The starting design is a 63-residue minibinder set against a DUF600 domain-containing protein from Pseudomonadota.

Target: MTPEIEALYPEIGQELLNALPSDFRQAWATAELLDDVSGTEVFYQTQQNEYFHIYDGLDDLDDLIFNLREQFKSLKQDVWSTITVWLNEEGRFSIDFGYEDVSDLGTAGARRKDWIKKNIGEHAKINYE

Starting design: SENFIRIEQSKDKVKVIIEGNPSEESIEEVIKALQELAKENLKNRKLYREIFKEIPKLESLLQ

Structure prediction before any mutation:
Amino acid sequence: MTPEIEALYPEIGQELLNALPSDFRQAWATAELLDDVSGTEVFYQTQQNEYFHIYDGLDDLDDLIFNLREQFKSLKQDVWSTITVWLNEEGRFSIDFGYEDVSDLGTAGARRKDWIKKNIGEHAKINYE
Amino acid sequence: SENFIRIEQSKDKVKVIIEGNPSEESIEEVIKALQELAKENLKNRKLYREIFKEIPKLESLLQ
Repeated sequence: MTPEIEALYPEIGQELLNALPSDFRQAWATAELLDDVSGTEVFYQTQQNEYFHIYDGLDDLDDLIFNLREQFKSLKQDVWSTITVWLNEEGRFSIDFGYEDVSDLGTAGARRKDWIKKNIGEHAKINYE
Repeated sequence: SENFIRIEQSKDKVKVIIEGNPSEESIEEVIKALQELAKENLKNRKLYREIFKEIPKLESLLQ
């Protein structure tokens, strides 16, 4: 792990935290990345066990995630196409990388539903905007 | 009160304009159009990000 990568993890965590209301219990940033473009969205759970989705105001977070992937590309290693960043109210966080093909934009909605099922739960009611 | 949904695009911006209560079919057609626009702009990070934001917003209107 390089100094550049080591520096990005806490910046990503802080930027995710900056997007959240003060009463959050836990949150996820998830992104899909292609060679030159990326898209990031956030889900969070409140203290009342309600779930919310954020898709706007995430440009800085998306830039950090894209830069992280650029650092991995510079190491000439197999490069992840998906990332999930998890953060809780205590400031603990984790990062999970995936390698699936995300180039078919027509199936992005299905991938989002599958991601929600895996990470949050199939029956979670998510409040959009 | 007319119902419509359409895409306005400039170099680095996309806006979806919704009037009234457009049909689910019309919303789905716009989602597909946005997906095609994104496929045509895989080297334009700013435009792609703007398109990416609109798709889940529209999908939420379908349920």

All structures here are predicted, and each outcome comes from comparing computed interfaces rather than from measurement.

The binder lies against the target mainly through its second helix. At one end, its Arg45 and Arg49 face an acidic target helix bearing Asp59, Asp62 and Asp63. In the middle, binder Tyr48 and Phe52 rest on a target strand running from Val37 to Thr40, while farther along binder Glu59 pairs with target Arg112. From the first helix, binder Gln35 and Lys39 reach target Leu105. Each trial modifies the incumbent, the best design so far.

## Trial 1

What happens on changing asparagine 41 to methionine and arginine 45 to methionine?

Result: The variant ranks far worse, and no reliable pose emerges. Binder Asn41, in a loop, only grazes target Val37, whereas Arg45 forms salt bridges with target Asp62 and Asp63. Methionine is long but uncharged, so losing those bridges is the likelier cause.

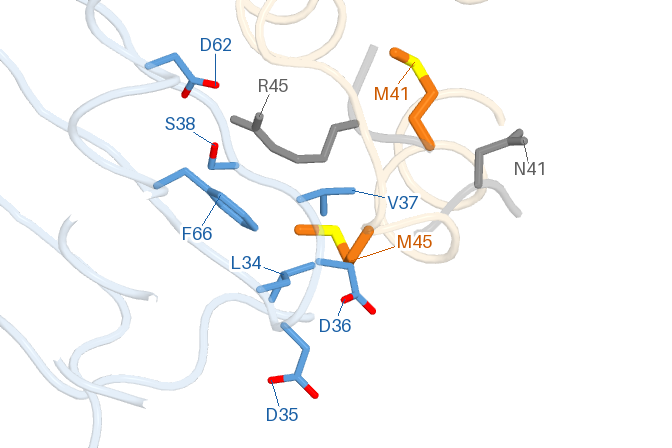
Methionines 41 and 45, overlaid on the earlier pose near target Val37, Asp62 and Phe66, with old side chains gray, new ones orange and target residues blue. Here and below, any dashes link polar atoms that lie close in one sampled model; only those that persist from model to model count as bonds in the text.

## Trial 2

How does the design fare with lysine 39 to arginine and arginine 49 to valine?

Result: It ranks far worse and cannot be placed with confidence. The first swap keeps a positive charge beside target Leu105. The second removes the side chain bridging target Asp59, Asp62 and Asp63, probably the greater loss, since valine is short and nonpolar.

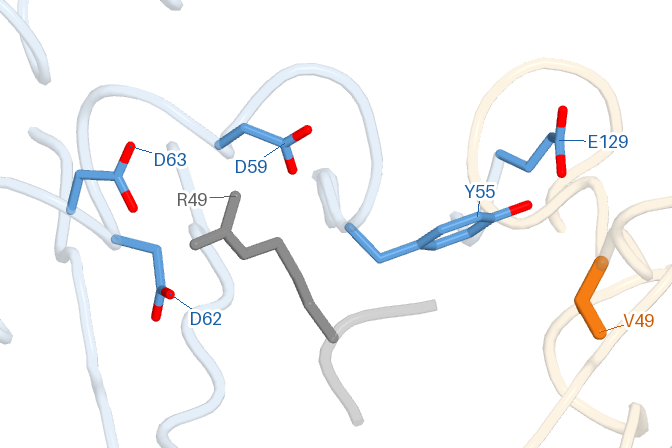
Arginine 49 to valine, overlaid on the earlier pose by target Asp59, Asp62 and Asp63.

## Trial 3

What follows from arginine 45 to valine with phenylalanine 52 to arginine?

Result: This pair is expected to hurt greatly. Binder Val45 touches only target Val37, giving up arginine's salt bridges. Arg52 finds new ones with target Glu32 and Glu41, but also approaches the target's positive Arg111 and Arg112, which may offset that gain.

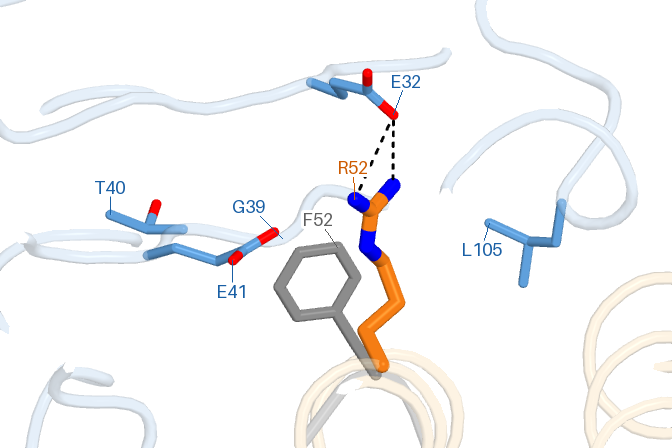
Phenylalanine 52 to arginine, near target Glu32, Glu41 and Leu105.

## Trial 4

Where do asparagine 44 to isoleucine and arginine 45 to histidine leave the design?

Result: Far below the incumbent. Binder loop position 44 merely brushes target Val37 either way. His45 still packs against target Val37 and Phe66 and hydrogen bonds to Ser38 and Asp62, but makes no salt bridge. Hydrogen bonds from a mostly neutral ring appear a poor substitute for charge.

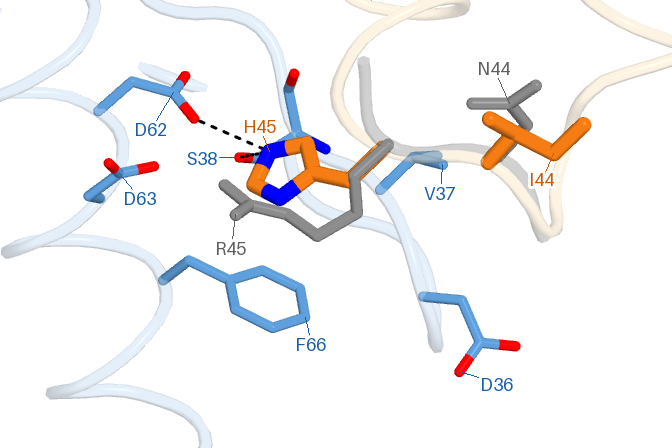
Isoleucine 44 and histidine 45, beside target Val37, Ser38, Asp62 and Phe66.

## Trial 5

What is the effect of asparagine 41 to leucine and glutamate 59 to glutamine?

Result: The ranking is far worse, with the pose left uncertain. Binder Gln59 lacks the charge that pairs glutamate with target Arg112. Leu41 might also disturb the binder's loop, and the two effects cannot be separated.

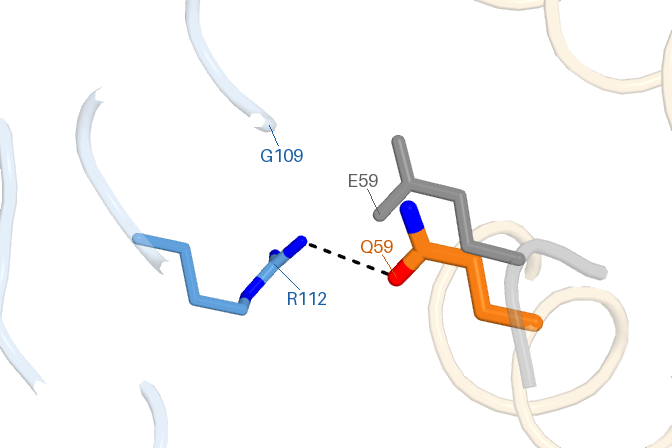
Glutamate 59 to glutamine, near target Gly109 and Arg112.

## Trial 6

How do glutamine 35 to tyrosine and leucine 42 to phenylalanine compare with the incumbent?

Result: They rank far worse. Binder Tyr35 packs against target Leu105 and Ala108 but loses glutamine's hydrogen bond to the Leu105 backbone. Phe42 reaches from the binder's loop to target Leu34 and Leu105, while binder Tyr48 loses touch with Leu105. The new rings may crowd out a better arrangement.

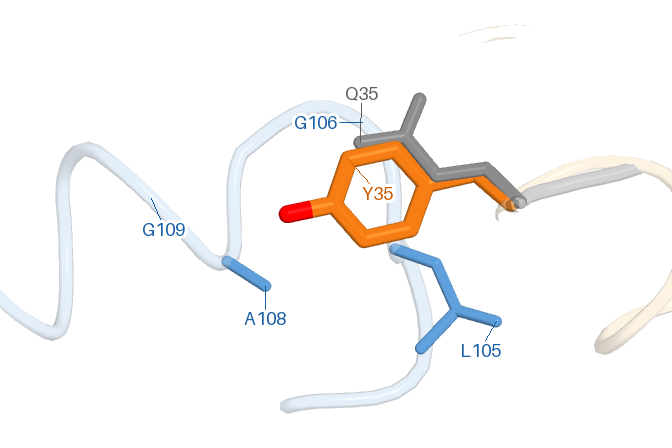
Glutamine 35 to tyrosine, beside target Leu105 and Ala108.

## Trial 7

What comes of arginine 45 to tyrosine and arginine 49 to glutamine?

Result: The pair is expected to hurt badly, and no dependable pose is found. Both replacements can donate hydrogen bonds, but neither is charged, which presumably leaves the target's aspartate cluster without the partners it needs.

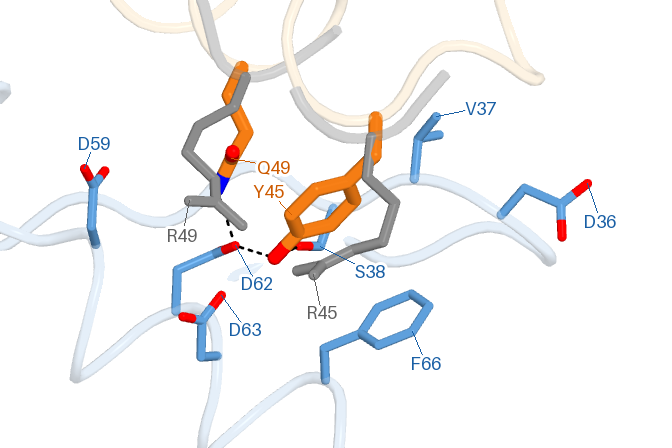
Tyrosine 45 and glutamine 49, with target Asp59, Asp62, Asp63 and Phe66.

## Trial 8

What do tyrosine 48 to phenylalanine and glutamate 59 to aspartate do?

Result: The design ranks worse. Binder Phe48 retains the packing on target Val37, Ser38 and Leu105, and Asp59 still pairs with target Arg112. Binder Arg49, however, trades its bridges to target Asp62 and Asp63 for backbone hydrogen bonds to Thr40 and Tyr55. That shift may matter, though the swapped residues' own contacts explain little.

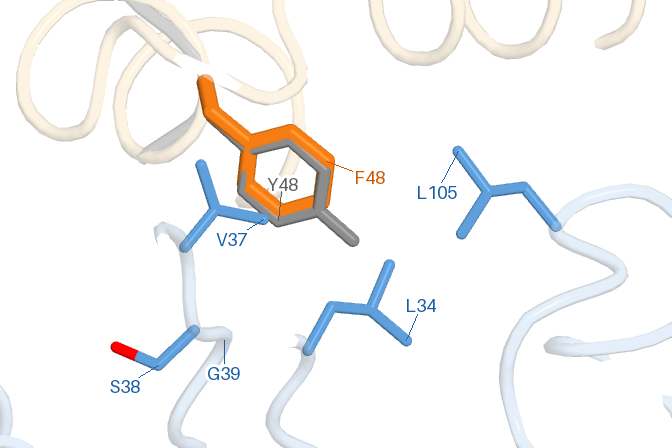
Tyrosine 48 to phenylalanine, beside target Val37, Ser38 and Leu105.

## Trial 9

What happens with phenylalanine 52 to tryptophan and proline 56 to leucine?

Result: This variant ranks better and becomes the incumbent, carrying both swaps forward. Binder Trp52 keeps a ring over target Gly39, though contact with Thr40 goes. Leu56 packs against target Glu41, Tyr55 and Arg112, where proline touched His53 and Arg112, and binder Gln63 now reaches target Tyr128. Glycine leaves room for a broad ring, and leucine generally suits a helix better than proline, so either swap could contribute.

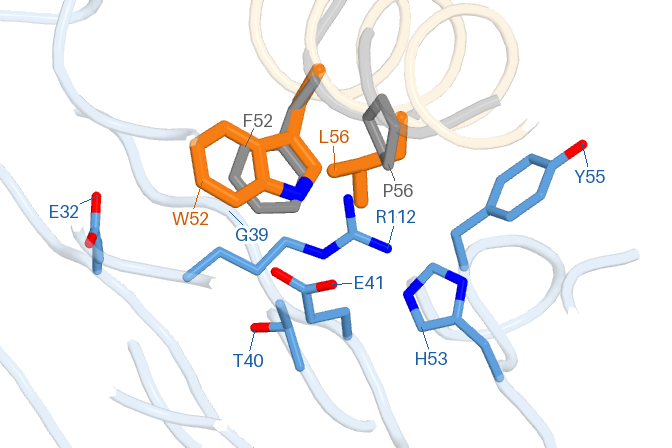
Tryptophan 52 and leucine 56, among target Gly39, Glu41, Tyr55 and Arg112.

## Trial 10

How does the new incumbent take arginine 49 to histidine and glutamate 59 to leucine?

Result: The swaps are expected to hurt greatly. Binder Arg49's salt bridge to target Asp59 becomes a hydrogen bond from histidine. Leu59 rests on target Gly109 instead of pairing with Arg112, which now hydrogen bonds to binder Ser60. Losing charge pairs at both sites probably explains the drop.

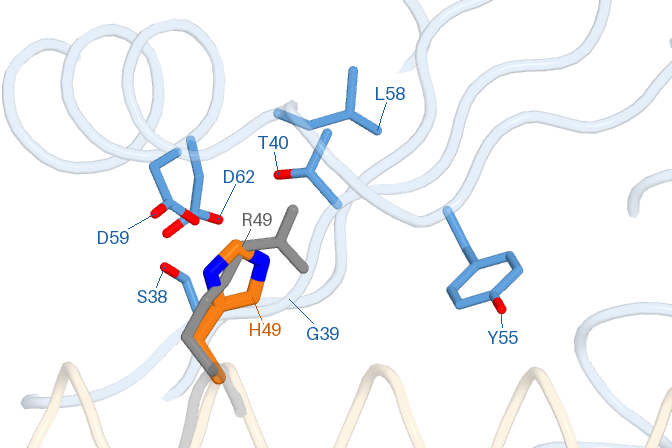
Arginine 49 to histidine, near target Thr40, Asp59 and Asp62.

## Trial 11

What is the outcome of leucine 56 to arginine and lysine 57 to glutamate?

Result: It ranks worse. Binder Arg56 gains a salt bridge to target Glu41 but sits close to the like-charged Arg112, whose bridge to binder Glu59 disappears. Glu57 keeps lysine's packing on target Tyr55 and adds a hydrogen bond. Repulsion near Arg112 may outweigh these gains.

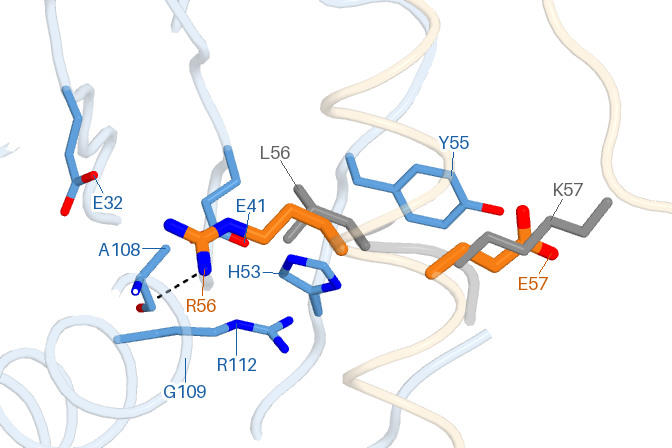
Arginine 56 and glutamate 57, among target Glu41, Tyr55 and Arg112.

## Trial 12

What do alanine 38 to leucine and serine 60 to tyrosine bring?

Result: Together they are expected to hurt. On the binder's first helix, Leu38 packs against target Leu105, but Gln35 loses its hold there. Tyr60 extends serine's contact with target Tyr128 to His53 and Tyr55, while binder Leu56 leaves target Glu41. The added bulk seems to displace existing contacts.

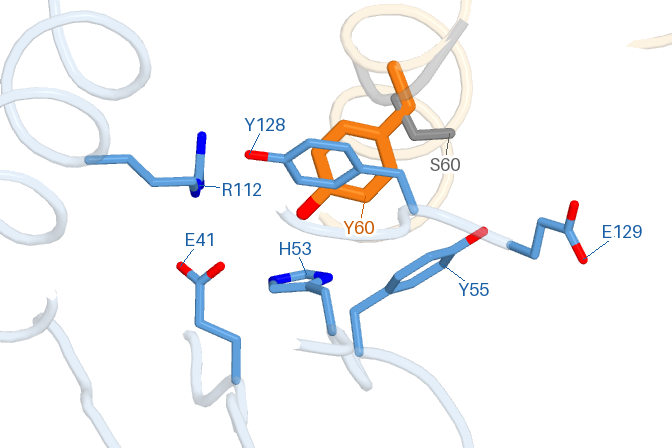
Serine 60 to tyrosine, near target His53, Tyr55 and Tyr128.

## Trial 13

How do arginine 45 to methionine and lysine 53 to leucine fare?

Result: They rank far worse, with no trustworthy placement. Binder Arg45 bridges target Asp62 and Asp63, and Lys53 bridges target Asp56. Neither nonpolar replacement can do so, which likely weakens the match to this acidic surface.

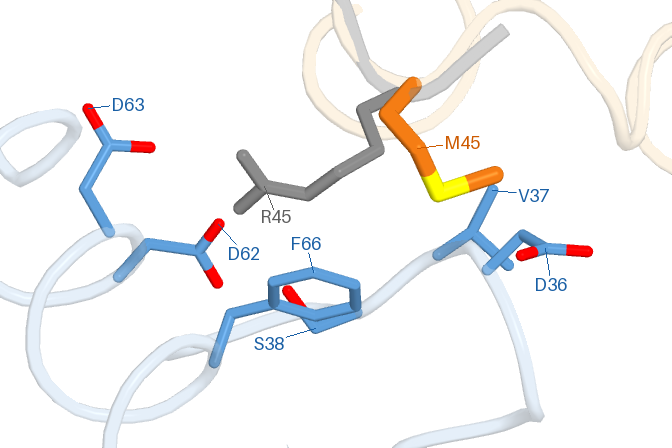
Arginine 45 to methionine, overlaid on the earlier pose near target Asp62, Asp63 and Phe66.

## Trial 14

What follows from tyrosine 48 to serine and glutamate 59 to arginine?

Result: The ranking falls far below the incumbent's, and the pose is unresolved. Binder Ser48 removes the ring lying on target Val37 and Ser38, while Arg59 puts a positive charge where glutamate met target Arg112. Either could be costly.

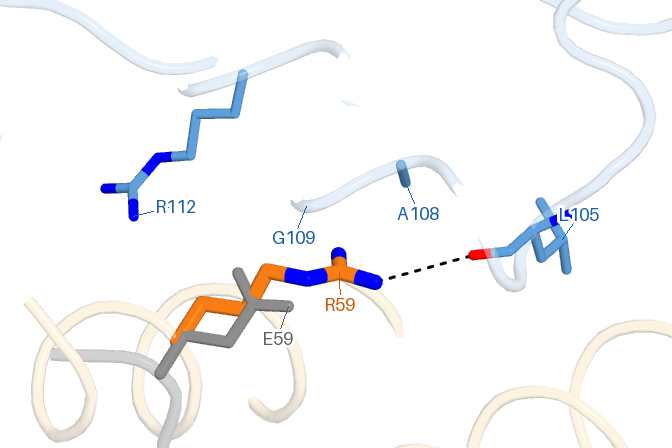
Glutamate 59 to arginine, near target Gly109 and Arg112.

## Trial 15

What is the effect of leucine 42 to histidine and glutamine 63 to valine?

Result: The design ranks worse. Binder position 42 remains at the fringe of the interface, and Val63, at the chain's end, still touches target Tyr128. Neighboring the first swap, binder Lys43 loses its salt bridge to target Asp36, hinting at a disturbed loop.

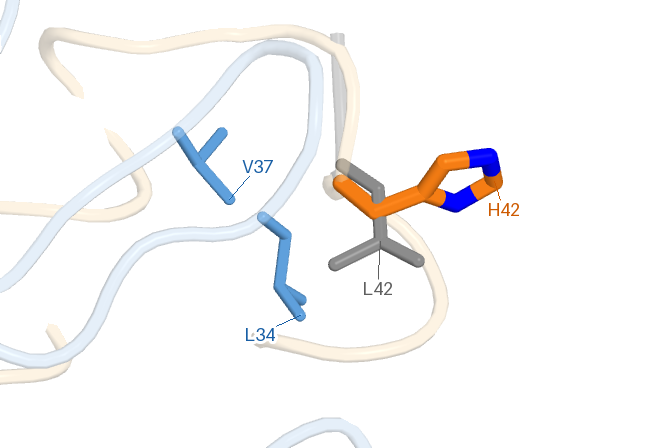
Leucine 42 to histidine, near target Leu34 and Val37.

## Trial 16

Where do arginine 49 to lysine and glutamate 59 to leucine place the design?

Result: It ranks worse. Binder Lys49 bridges target Asp59, Asp62 and Asp63, but Leu59 again forfeits the pairing with target Arg112, and binder Arg45 slips off target Asp36 and Val37. The drop is smaller than in trial 10, which differs only in having histidine at 49, suggesting that positive charge matters there.

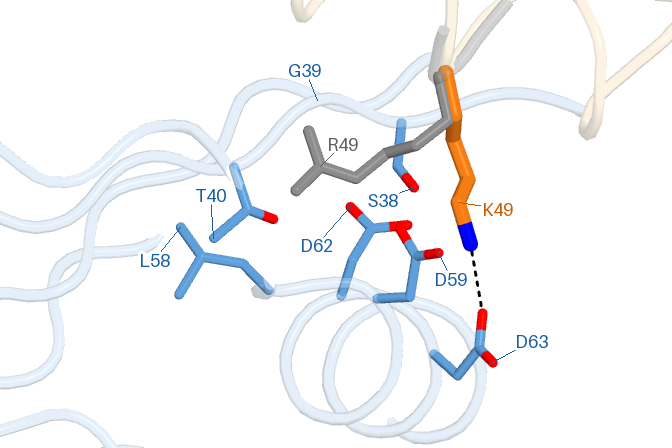
Arginine 49 to lysine, facing target Asp59, Asp62 and Asp63.

## Trial 17

What comes of leucine 42 to lysine and arginine 45 to lysine?

Result: This is expected to hurt severely. Binder Lys42 makes no lasting target contact. Lys45 pairs with target Asp36, abandoning Asp62, Asp63, Val37 and Phe66, and binder Lys43 loses its own bridge to Asp36. Charge alone may not suffice at 45, though Lys42 could share the blame.

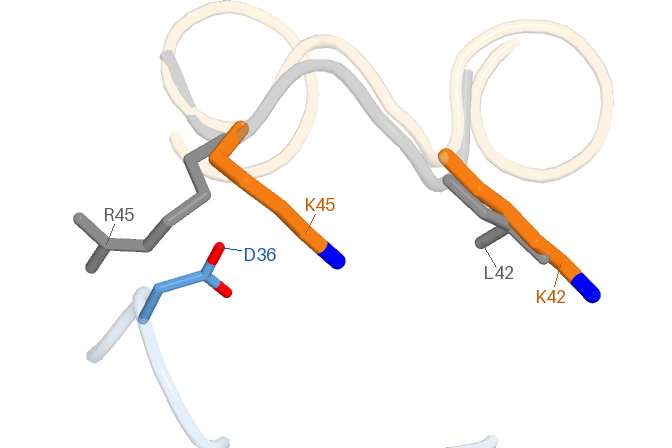
Lysines 42 and 45 with target Asp36, the old binder overlaid on the new pose.

## Trial 18

How does the design fare with lysine 57 to arginine and serine 60 to glycine?

Result: It ranks better and becomes the incumbent, with both swaps kept. Binder Arg57 packs against target Tyr55 as lysine did, while Gly60 has less contact with target Tyr128 than serine. Arginine's flat tip can suit an aromatic ring, but the contacts do not account for the gain.

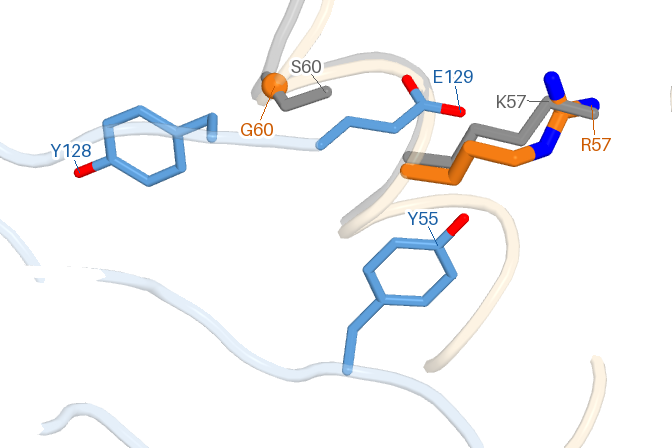
Arginine 57 and glycine 60, near target Tyr55 and Tyr128.

## What the target wants

The best design overall carries Trp52, Leu56, Arg57 and Gly60. It ranks far better than the start, and its interface is predicted with confidence.

Final design: SENFIRIEQSKDKVKVIIEGNPSEESIEEVIKALQELAKENLKNRKLYREIWKEILRLEGLLQ

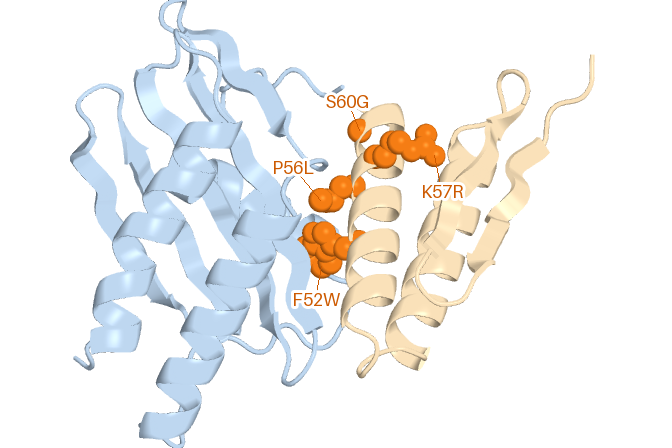
The final complex, with the target pale blue, the binder pale orange and side chains that differ from the start as orange spheres.

Since swaps came in pairs, individual preferences are inferences. The predictions favor positive charge facing the target's Asp56, Asp59, Asp62 and Asp63, supplied by binder Arg45, Arg49 and Lys53. Every variant replacing Arg45 ranks far worse, perhaps because arginine combines charge pairing with packing on target Val37 and Phe66.

They also favor aromatic binder residues over the target's strand, with Tyr48 on Val37 and Ser38 and Trp52 on Gly39, followed by nonpolar Leu56 and by Arg57 against target Tyr55. At the edges, they favor keeping binder Glu59 opposite target Arg112, Gln35 bonded to the backbone of target Leu105, and position 60 small.

The predictions argue against neutralizing the binder's arginines at 45 and 49, bringing positive charge near target Arg112, crowding target Leu105, or altering the binder's loop around Leu42.